A lone phenylalanine stood among the aliphatic, polar and charged side chains of a largely helical surface on competence protein ComFB from Syntrophomonadaceae. That surface was the target for an 87-residue minibinder with two helices.

Target sequence: MEYKLCNIAEQLVWQEIDNVLEQKPDACGCDKCRADIAAYALNKVKPQYVVSRKGEVFARTQSLENSFRVGLLVAITEAVEIVTAYPRHE

Starting binder sequence: NPGLSPRERRRRFTINVLKRSNRRQIRESGRVLRDLLELIAEVEERLRRGGDREASEEEIAEDERNIALVAKYKATNQRILRALERQ

The predicted pose of the binder on its target:
Amino acid sequence: MEYKLCNIAEQLVWQEIDNVLEQKPDACGCDKCRADIAAYALNKVKPQYVVSRKGEVFARTQSLENSFRVGLLVAITEAVEIVTAYPRHE
Amino acid sequence: NPGLSPRERRRRFTINVLKRSNRRQIRESGRVLRDLLELIAEVEERLRRGGDREASEEEIAEDERNIALVAKYKATNQRILRALERQ
Repeated sequence: MEYKLCNIAEQLVWQEIDNVLEQKPDACGCDKCRADIAAYALNKVKPQYVVSRKGEVFARTQSLENSFRVGLLVAITEAVEIVTAYPRHE
Repeated sequence: NPGLSPRERRRRFTINVLKRSNRRQIRESGRVLRDLLELIAEVEERLRRGGDREASEEEIAEDERNIALVAKYKATNQRILRALERQ
């Protein structure tokens, strides 16, 4: 397939989860908690859907803006706080 | 600062997290900005050559939109690269 729909925000959230978890020693980093954190954060950030190399490059460049990066990390931090308080892991 | 809302305290924590992970962010940002430079060069070379001089009106309009995008993202690229060099 020449075109593939992807959400750049999803890739960015997965890239940053460990950074936030490293700074919160009371947080659980298991696979289930990480998935819950990612889902929570992704429901709070603006999605960045793209279908082409040009679109992907522009979206990734825009995601380097400080305001976007801070907003993304705030959403992940909120997610970690919620999941830490109410874990759903076994 | 004791006057901050919980949301503002969280924002400050997040900014500190960004600063502490700076080395990884520099590597990832460098890759993204390299890809942007390659895309910009491809667009500029296409426009410079005029190789599709018999291009349709839609292709001409797309080239004009790409010129505007290139100007915007060159400025963004320079600003981000300077910020990364300071870290």

Every structure and every verdict on binding came from computation rather than measurement. Each round placed substitutions in the template, the best binder so far.

## Round 1: Positions 25 and 33

Gln25His and Leu33Ala altered the first helix of the starting binder, which had no reliable placement on ComFB. The pair was predicted to be damaging. The variant could not be placed either, so no contacts explained the result.

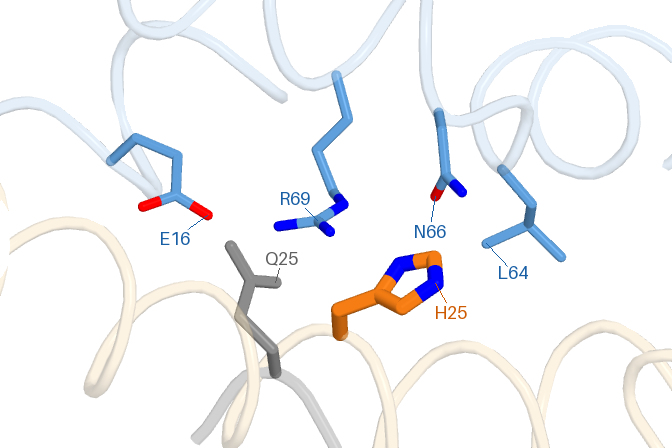
Gln25His near target Glu16, Leu64, Asn66 and Arg69, with the old side chain gray, the new one orange and target residues blue. Dashes in these pictures mark polar contacts in a single prediction; only those that persist from model to model count as bonds in the text.

## Round 2: Positions 10 and 76

Arg10Leu and Thr76Val made one position on each helix hydrophobic, neither with defined contacts. The prediction was again damaging, and the binding geometry remained unresolved.

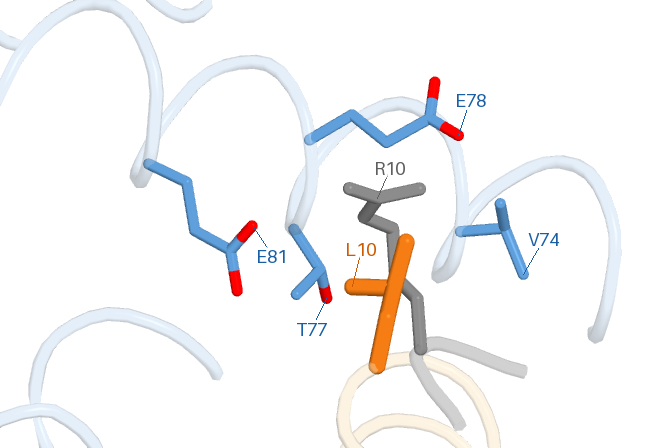
Arg10Leu near target Val74, Thr77, Glu78 and Glu81.

## Round 3: Positions 25 and 66

Gln25Thr shortened one side chain of the unplaced binder, and Asn66Gln lengthened another. Together they were predicted to be highly advantageous, and both entered the template.

In the now well-defined complex, binder Thr25 rested against target Leu64 and Arg69 and hydrogen-bonded to the arginine, while binder Gln66 grazed target Lys54. Threonine's methyl and hydroxyl plausibly suited this mixed patch, although neither substitution was tested alone.

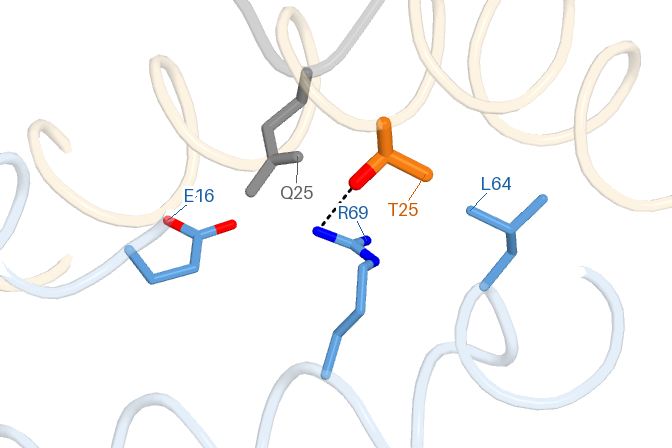
Gln25Thr with target Glu16, Leu64 and Arg69.

## Round 4: Positions 21, 24 and 25

Ser21Thr, Arg24Leu and Thr25Ile replaced residues that hydrogen-bonded to the target: serine to Glu16 and Arg69, arginine to the Gln15 backbone, and threonine to Arg69. The combination was predicted to be severely damaging. No credible complex remained, perhaps because leucine and isoleucine side chains could not sustain this polar network.

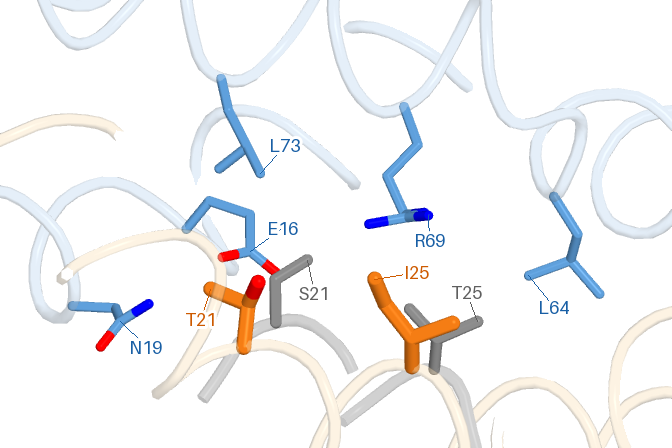
Ser21Thr and Thr25Ile near target Glu16, Asn19, Leu64, Arg69 and Leu73.

## Round 5: Positions 20 and 39

Arg20Glu reversed the charge of a residue that touched target Asn19 and paired with Glu22. Leu39Met changed one lying against target Lys54 and Val57. The predicted effect was damaging.

Binder Met39 additionally reached target Phe58, but binder Glu20 kept only the Asn19 contact. Losing the salt bridge may have outweighed the added packing.

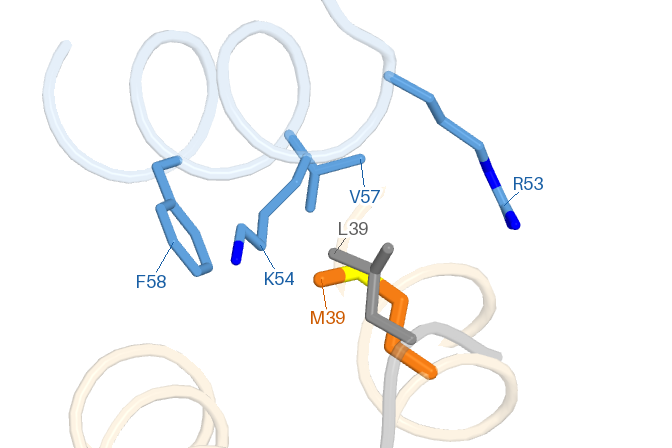
Leu39Met with target Arg53, Lys54, Val57 and Phe58.

## Round 6: Positions 13, 20 and 29

Phe13Tyr added a hydroxyl to a ring nestled among target Val20, Gln23, Lys24 and Thr77. Arg20Tyr replaced the partner of target Glu22, and Ser29Asp changed a residue skimming target Leu64. These were predicted to be strongly damaging.

The binder no longer docked convincingly. The lost positive charge, or a carboxylate beside leucine, could have contributed.

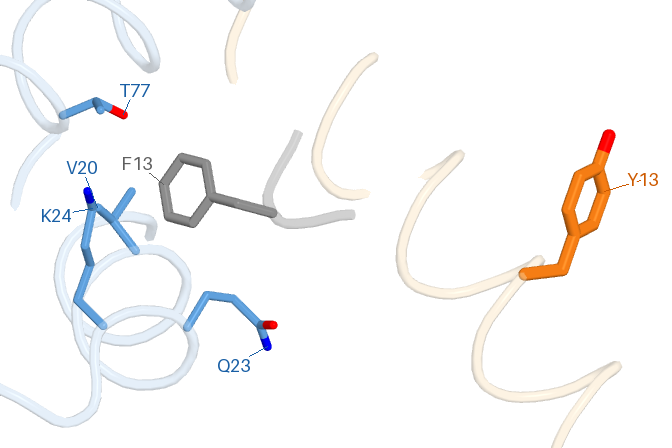
Phe13Tyr overlaid on the template's pose, with target Val20, Gln23, Lys24 and Thr77.

## Round 7: Positions 42 and 73

Glu42Tyr replaced the salt-bridge partner of target Arg53, and Tyr73Met replaced a ring contacting target Phe58, Thr61 and Gln62. Modelling rated the pair very damaging.

Binder Tyr42 found no lasting contact, Met73 missed target Gln62, and binder Leu36 left target Phe58. Charge pairing and packing both seemed to suffer.

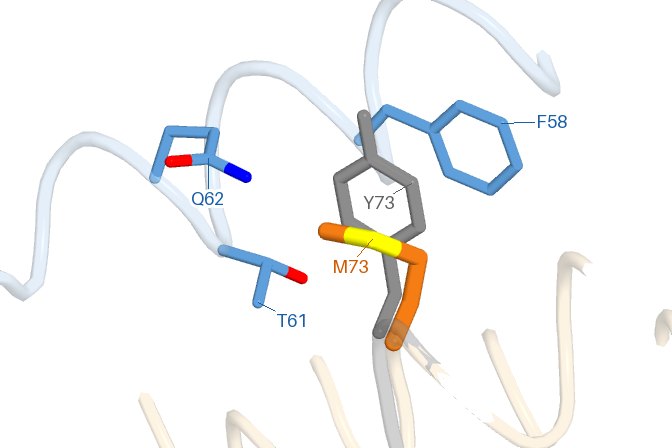
Tyr73Met with target Phe58, Thr61 and Gln62.

## Round 8: Positions 28 and 66

Glu28Asp shortened an acid that paired with target Arg60 and touched Leu64, while Gln66Tyr enlarged the residue grazing target Lys54. A heavily damaging effect was predicted.

Binder Asp28 paired with target Arg69 instead, and Tyr66 had no stable partner. Despite new packing elsewhere, binder Ser21 and Asn22 lost hydrogen bonds, suggesting that the central polar network had been disturbed.

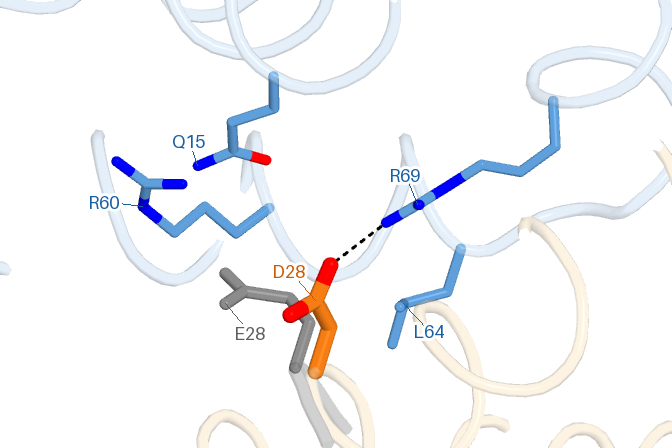
Glu28Asp with target Gln15, Arg60, Leu64 and Arg69.

## Round 9: Positions 18, 20 and 35

Leu18Lys, Arg20Gln and Asp35Arg changed residues that, respectively, brushed target Leu73, paired with Glu22 and leaned on Val57. The set was predicted to be damaging.

Binder Arg35 retained the Val57 contact, but Gln20 formed no salt bridge. Binder Lys18 hydrogen-bonded to target Asn66 while approaching Arg69, where repulsion probably added to the cost.

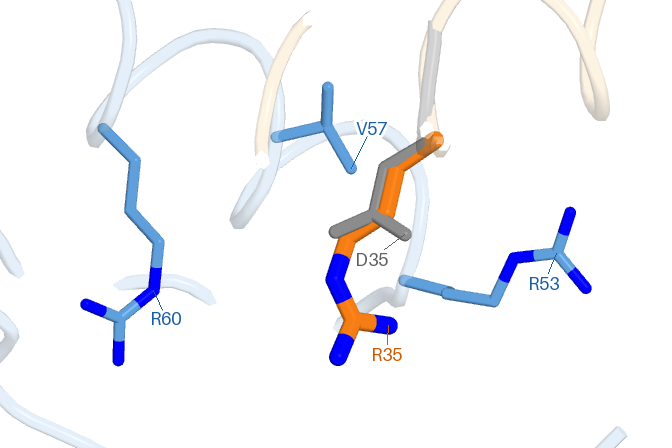
Asp35Arg with target Arg53, Val57 and Arg60.

## Round 10: Positions 20, 24 and 25

Arg20Lys, Arg24Leu and the reversion Thr25Gln altered the partners of target Glu22, Gln15 and Arg69, respectively. In the prediction, they were severely damaging.

Binder Lys20 preserved the salt bridge. Binder Leu24 lost the bond to the target backbone, and Gln25 hydrogen-bonded to target Glu16 in place of Arg69, making these two the likelier causes.

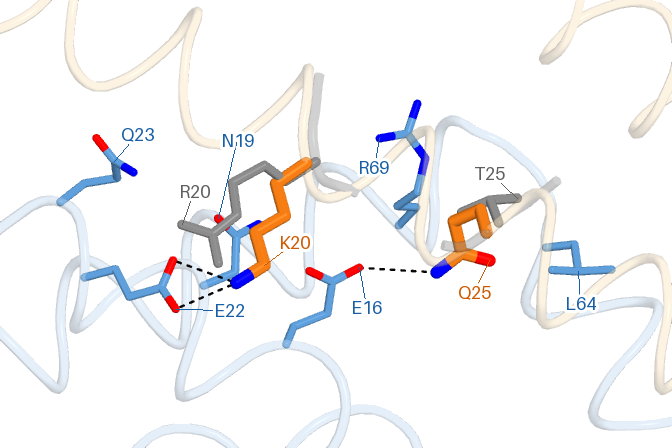
Thr25Gln and Arg20Lys with target Glu16, Asn19, Glu22, Leu64 and Arg69.

## Round 11: Positions 21 and 35

Ser21Glu replaced the serine linking target Glu16 and Arg69, and Asp35Tyr placed a ring beside target Val57. The pair was predicted to be highly damaging, and no dependable complex emerged. A longer, acidic side chain may have crowded and repelled target Glu16.

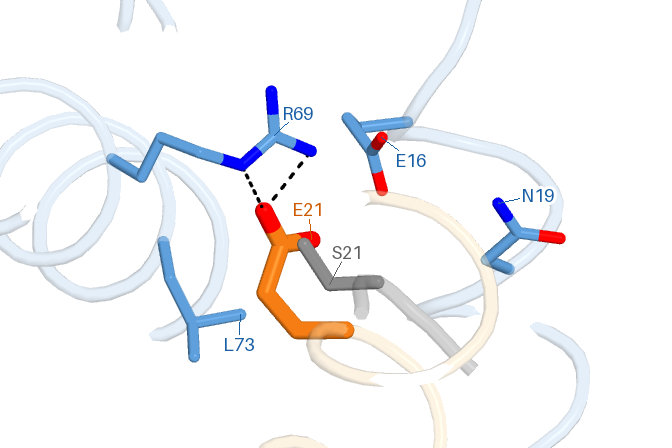
Ser21Glu near target Glu16, Asn19, Arg69 and Leu73.

## Round 12: Positions 13, 28 and 66

Phe13Trp enlarged the ring on target Val20 and Gln23, Glu28Arg reversed the charge facing target Arg60, and Gln66Thr shortened the residue near target Lys54. The computed outcome was damaging.

Binder Trp13 extended to target Val80 and Glu81, while Arg28 and Thr66 hydrogen-bonded to target Ser63 and Lys54, respectively. However, the Arg60 salt bridge vanished, and binder Asn16 and Val17 left target Gln23. The new contacts apparently did not repay those losses.

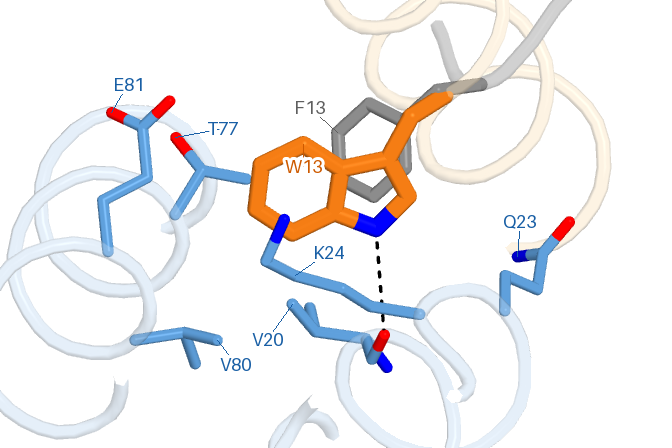
Phe13Trp with target Val20, Gln23, Lys24, Thr77, Val80 and Glu81.

## Round 13: Positions 16 and 42

Asn16Val replaced an amide hydrogen-bonded to target Gln23, and Glu42Gln neutralized the partner of target Arg53. This was predicted to be strongly damaging.

Binder Val16 still touched Gln23 without bonding to it, and Gln42 held no lasting contact. Together with round 7, this suggested that the acid at binder position 42 mattered.

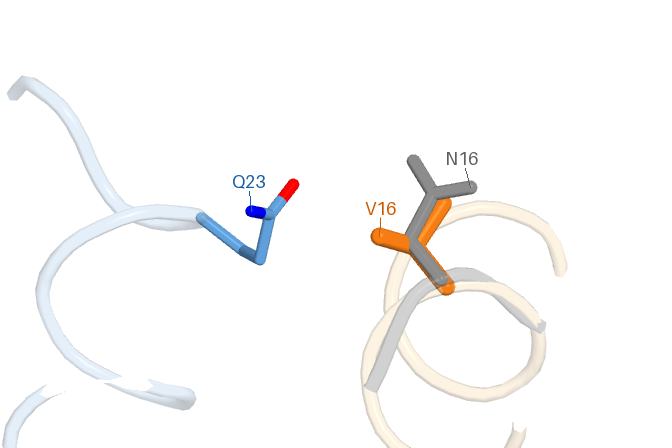
Asn16Val with target Gln23.

## Round 14: Positions 20 and 35

Arg20Leu removed the charge paired with target Glu22, and Asp35Glu lengthened the acid on target Val57. Computation marked the pair as damaging.

Binder Glu35 gained a salt bridge to target Arg53, but Leu20 merely rested on target Gln23, and hydrogen bonds to target Glu16, Asn19 and Gln23 disappeared. Those polar losses probably dominated.

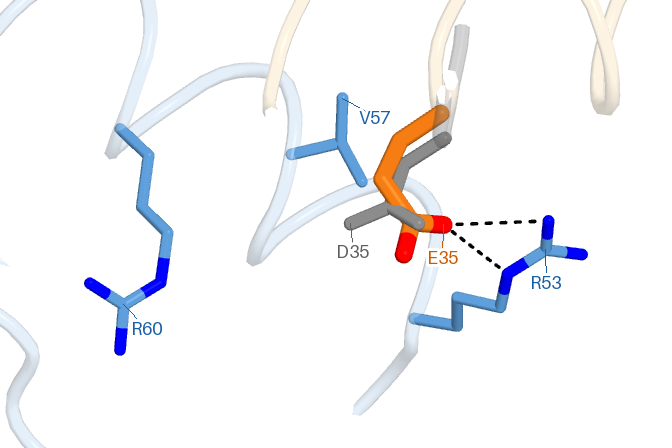
Asp35Glu with target Arg53, Val57 and Arg60.

## Round 15: Positions 35 and 36

Asp35His and Leu36Ile changed two residues covering target Val57, the leucine also reaching Phe58. They were predicted to be very damaging.

Binder His35 scarcely met Val57, and Ile36 lost Phe58. Branching closer to the backbone may have denied isoleucine the fit that leucine had.

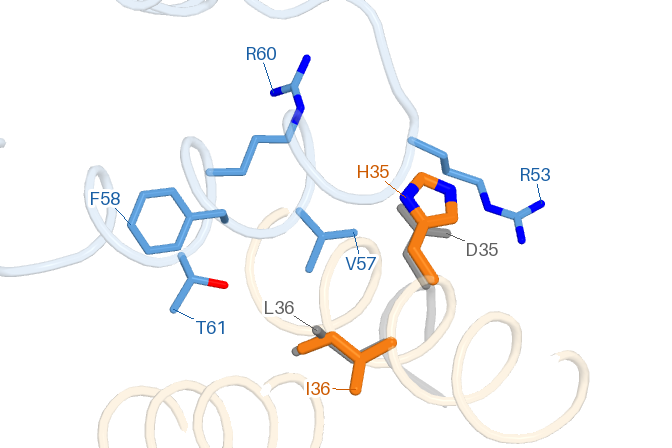
Leu36Ile and Asp35His with target Arg53, Val57, Phe58, Arg60 and Thr61.

## Round 16: Positions 18 and 36

Leu18Arg charged the residue brushing target Leu73, and Leu36Val shortened the one on target Val57 and Phe58. The predicted result was severely damaging.

Binder Arg18, like the earlier lysine, bonded to target Asn66 but sat near the positive Arg69. Binder Val36 only skimmed target Val57 and Thr61. Repulsion and looser packing were both plausible causes.

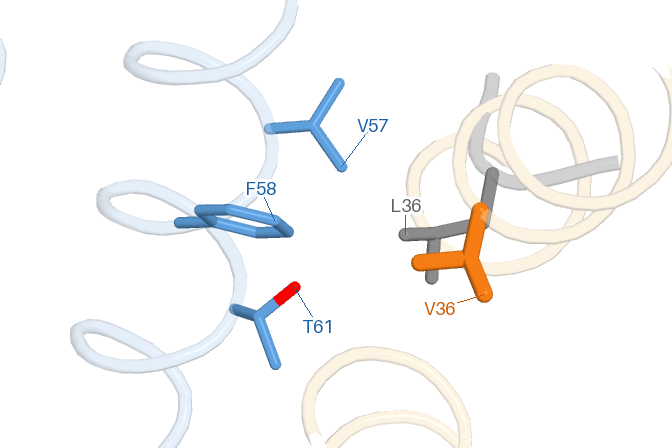
Leu36Val with target Val57, Phe58 and Thr61.

## Round 17: Positions 31, 58 and 63

Arg31Thr, Glu58Ala and Asp63Ile replaced three charged binder residues with no persistent target contacts. The trio was predicted to be advantageous and joined the template.

Binder Ile63 settled against target Phe58, Thr31 grazed target Arg60, and Ala58 remained unengaged. Binder Glu59 gained a salt bridge to target Lys54, and Glu28 switched from target Arg60 to Arg69, which lost its bonds to binder Ser21 and Asn22. A similar switch had occurred in round 8, so hydrophobic cover for the phenylalanine seemed the better explanation, though no substitution was isolated.

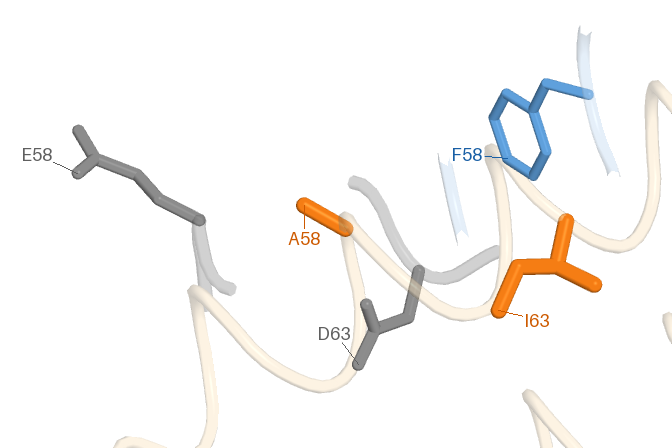
Asp63Ile and Glu58Ala with target Phe58, the earlier binder overlaid on the variant's pose.

## What the predictions favored

The best design carried Gln25Thr, Arg31Thr, Glu58Ala, Asp63Ile and Asn66Gln. Its interface was confidently modelled and predicted to be far better than that of the starting binder.

Final binder sequence: NPGLSPRERRRRFTINVLKRSNRRTIRESGTVLRDLLELIAEVEERLRRGGDREASEAEIAEIERQIALVAKYKATNQRILRALERQ

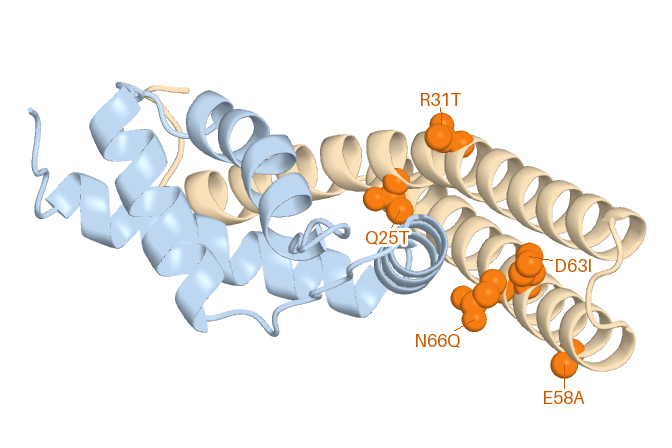
The final complex, with the target pale blue, the binder pale orange and side chains differing from the start as orange spheres.

Because substitutions always came in groups, preferences at single positions remained inferences. At the center, the predictions favored small hydroxyl side chains, binder Ser21 and Thr25, facing target Glu16 and Arg69. Around them, they favored complementary charges: binder Arg20 and Arg24 opposite target Glu22 and Glu16, and binder Glu28, Asp35 and Glu42 opposite target Arg69, Arg60 and Arg53.

At one end, the preferred design set binder Phe13 and the amide of Asn16 against target Gln23, with the ring also covering target Val20 and Thr77. At the other, the aliphatic side chains of binder Leu36, Leu39 and Ile63 covered the patch formed by target Val57 and Phe58.

On the binder, the predictions argued against positive charge at position 18, a long acid at 21, leucine at 24, beta-branched residues at 36, and removing the charge at 20 or 42. Extra contacts elsewhere generally failed to compensate for such changes.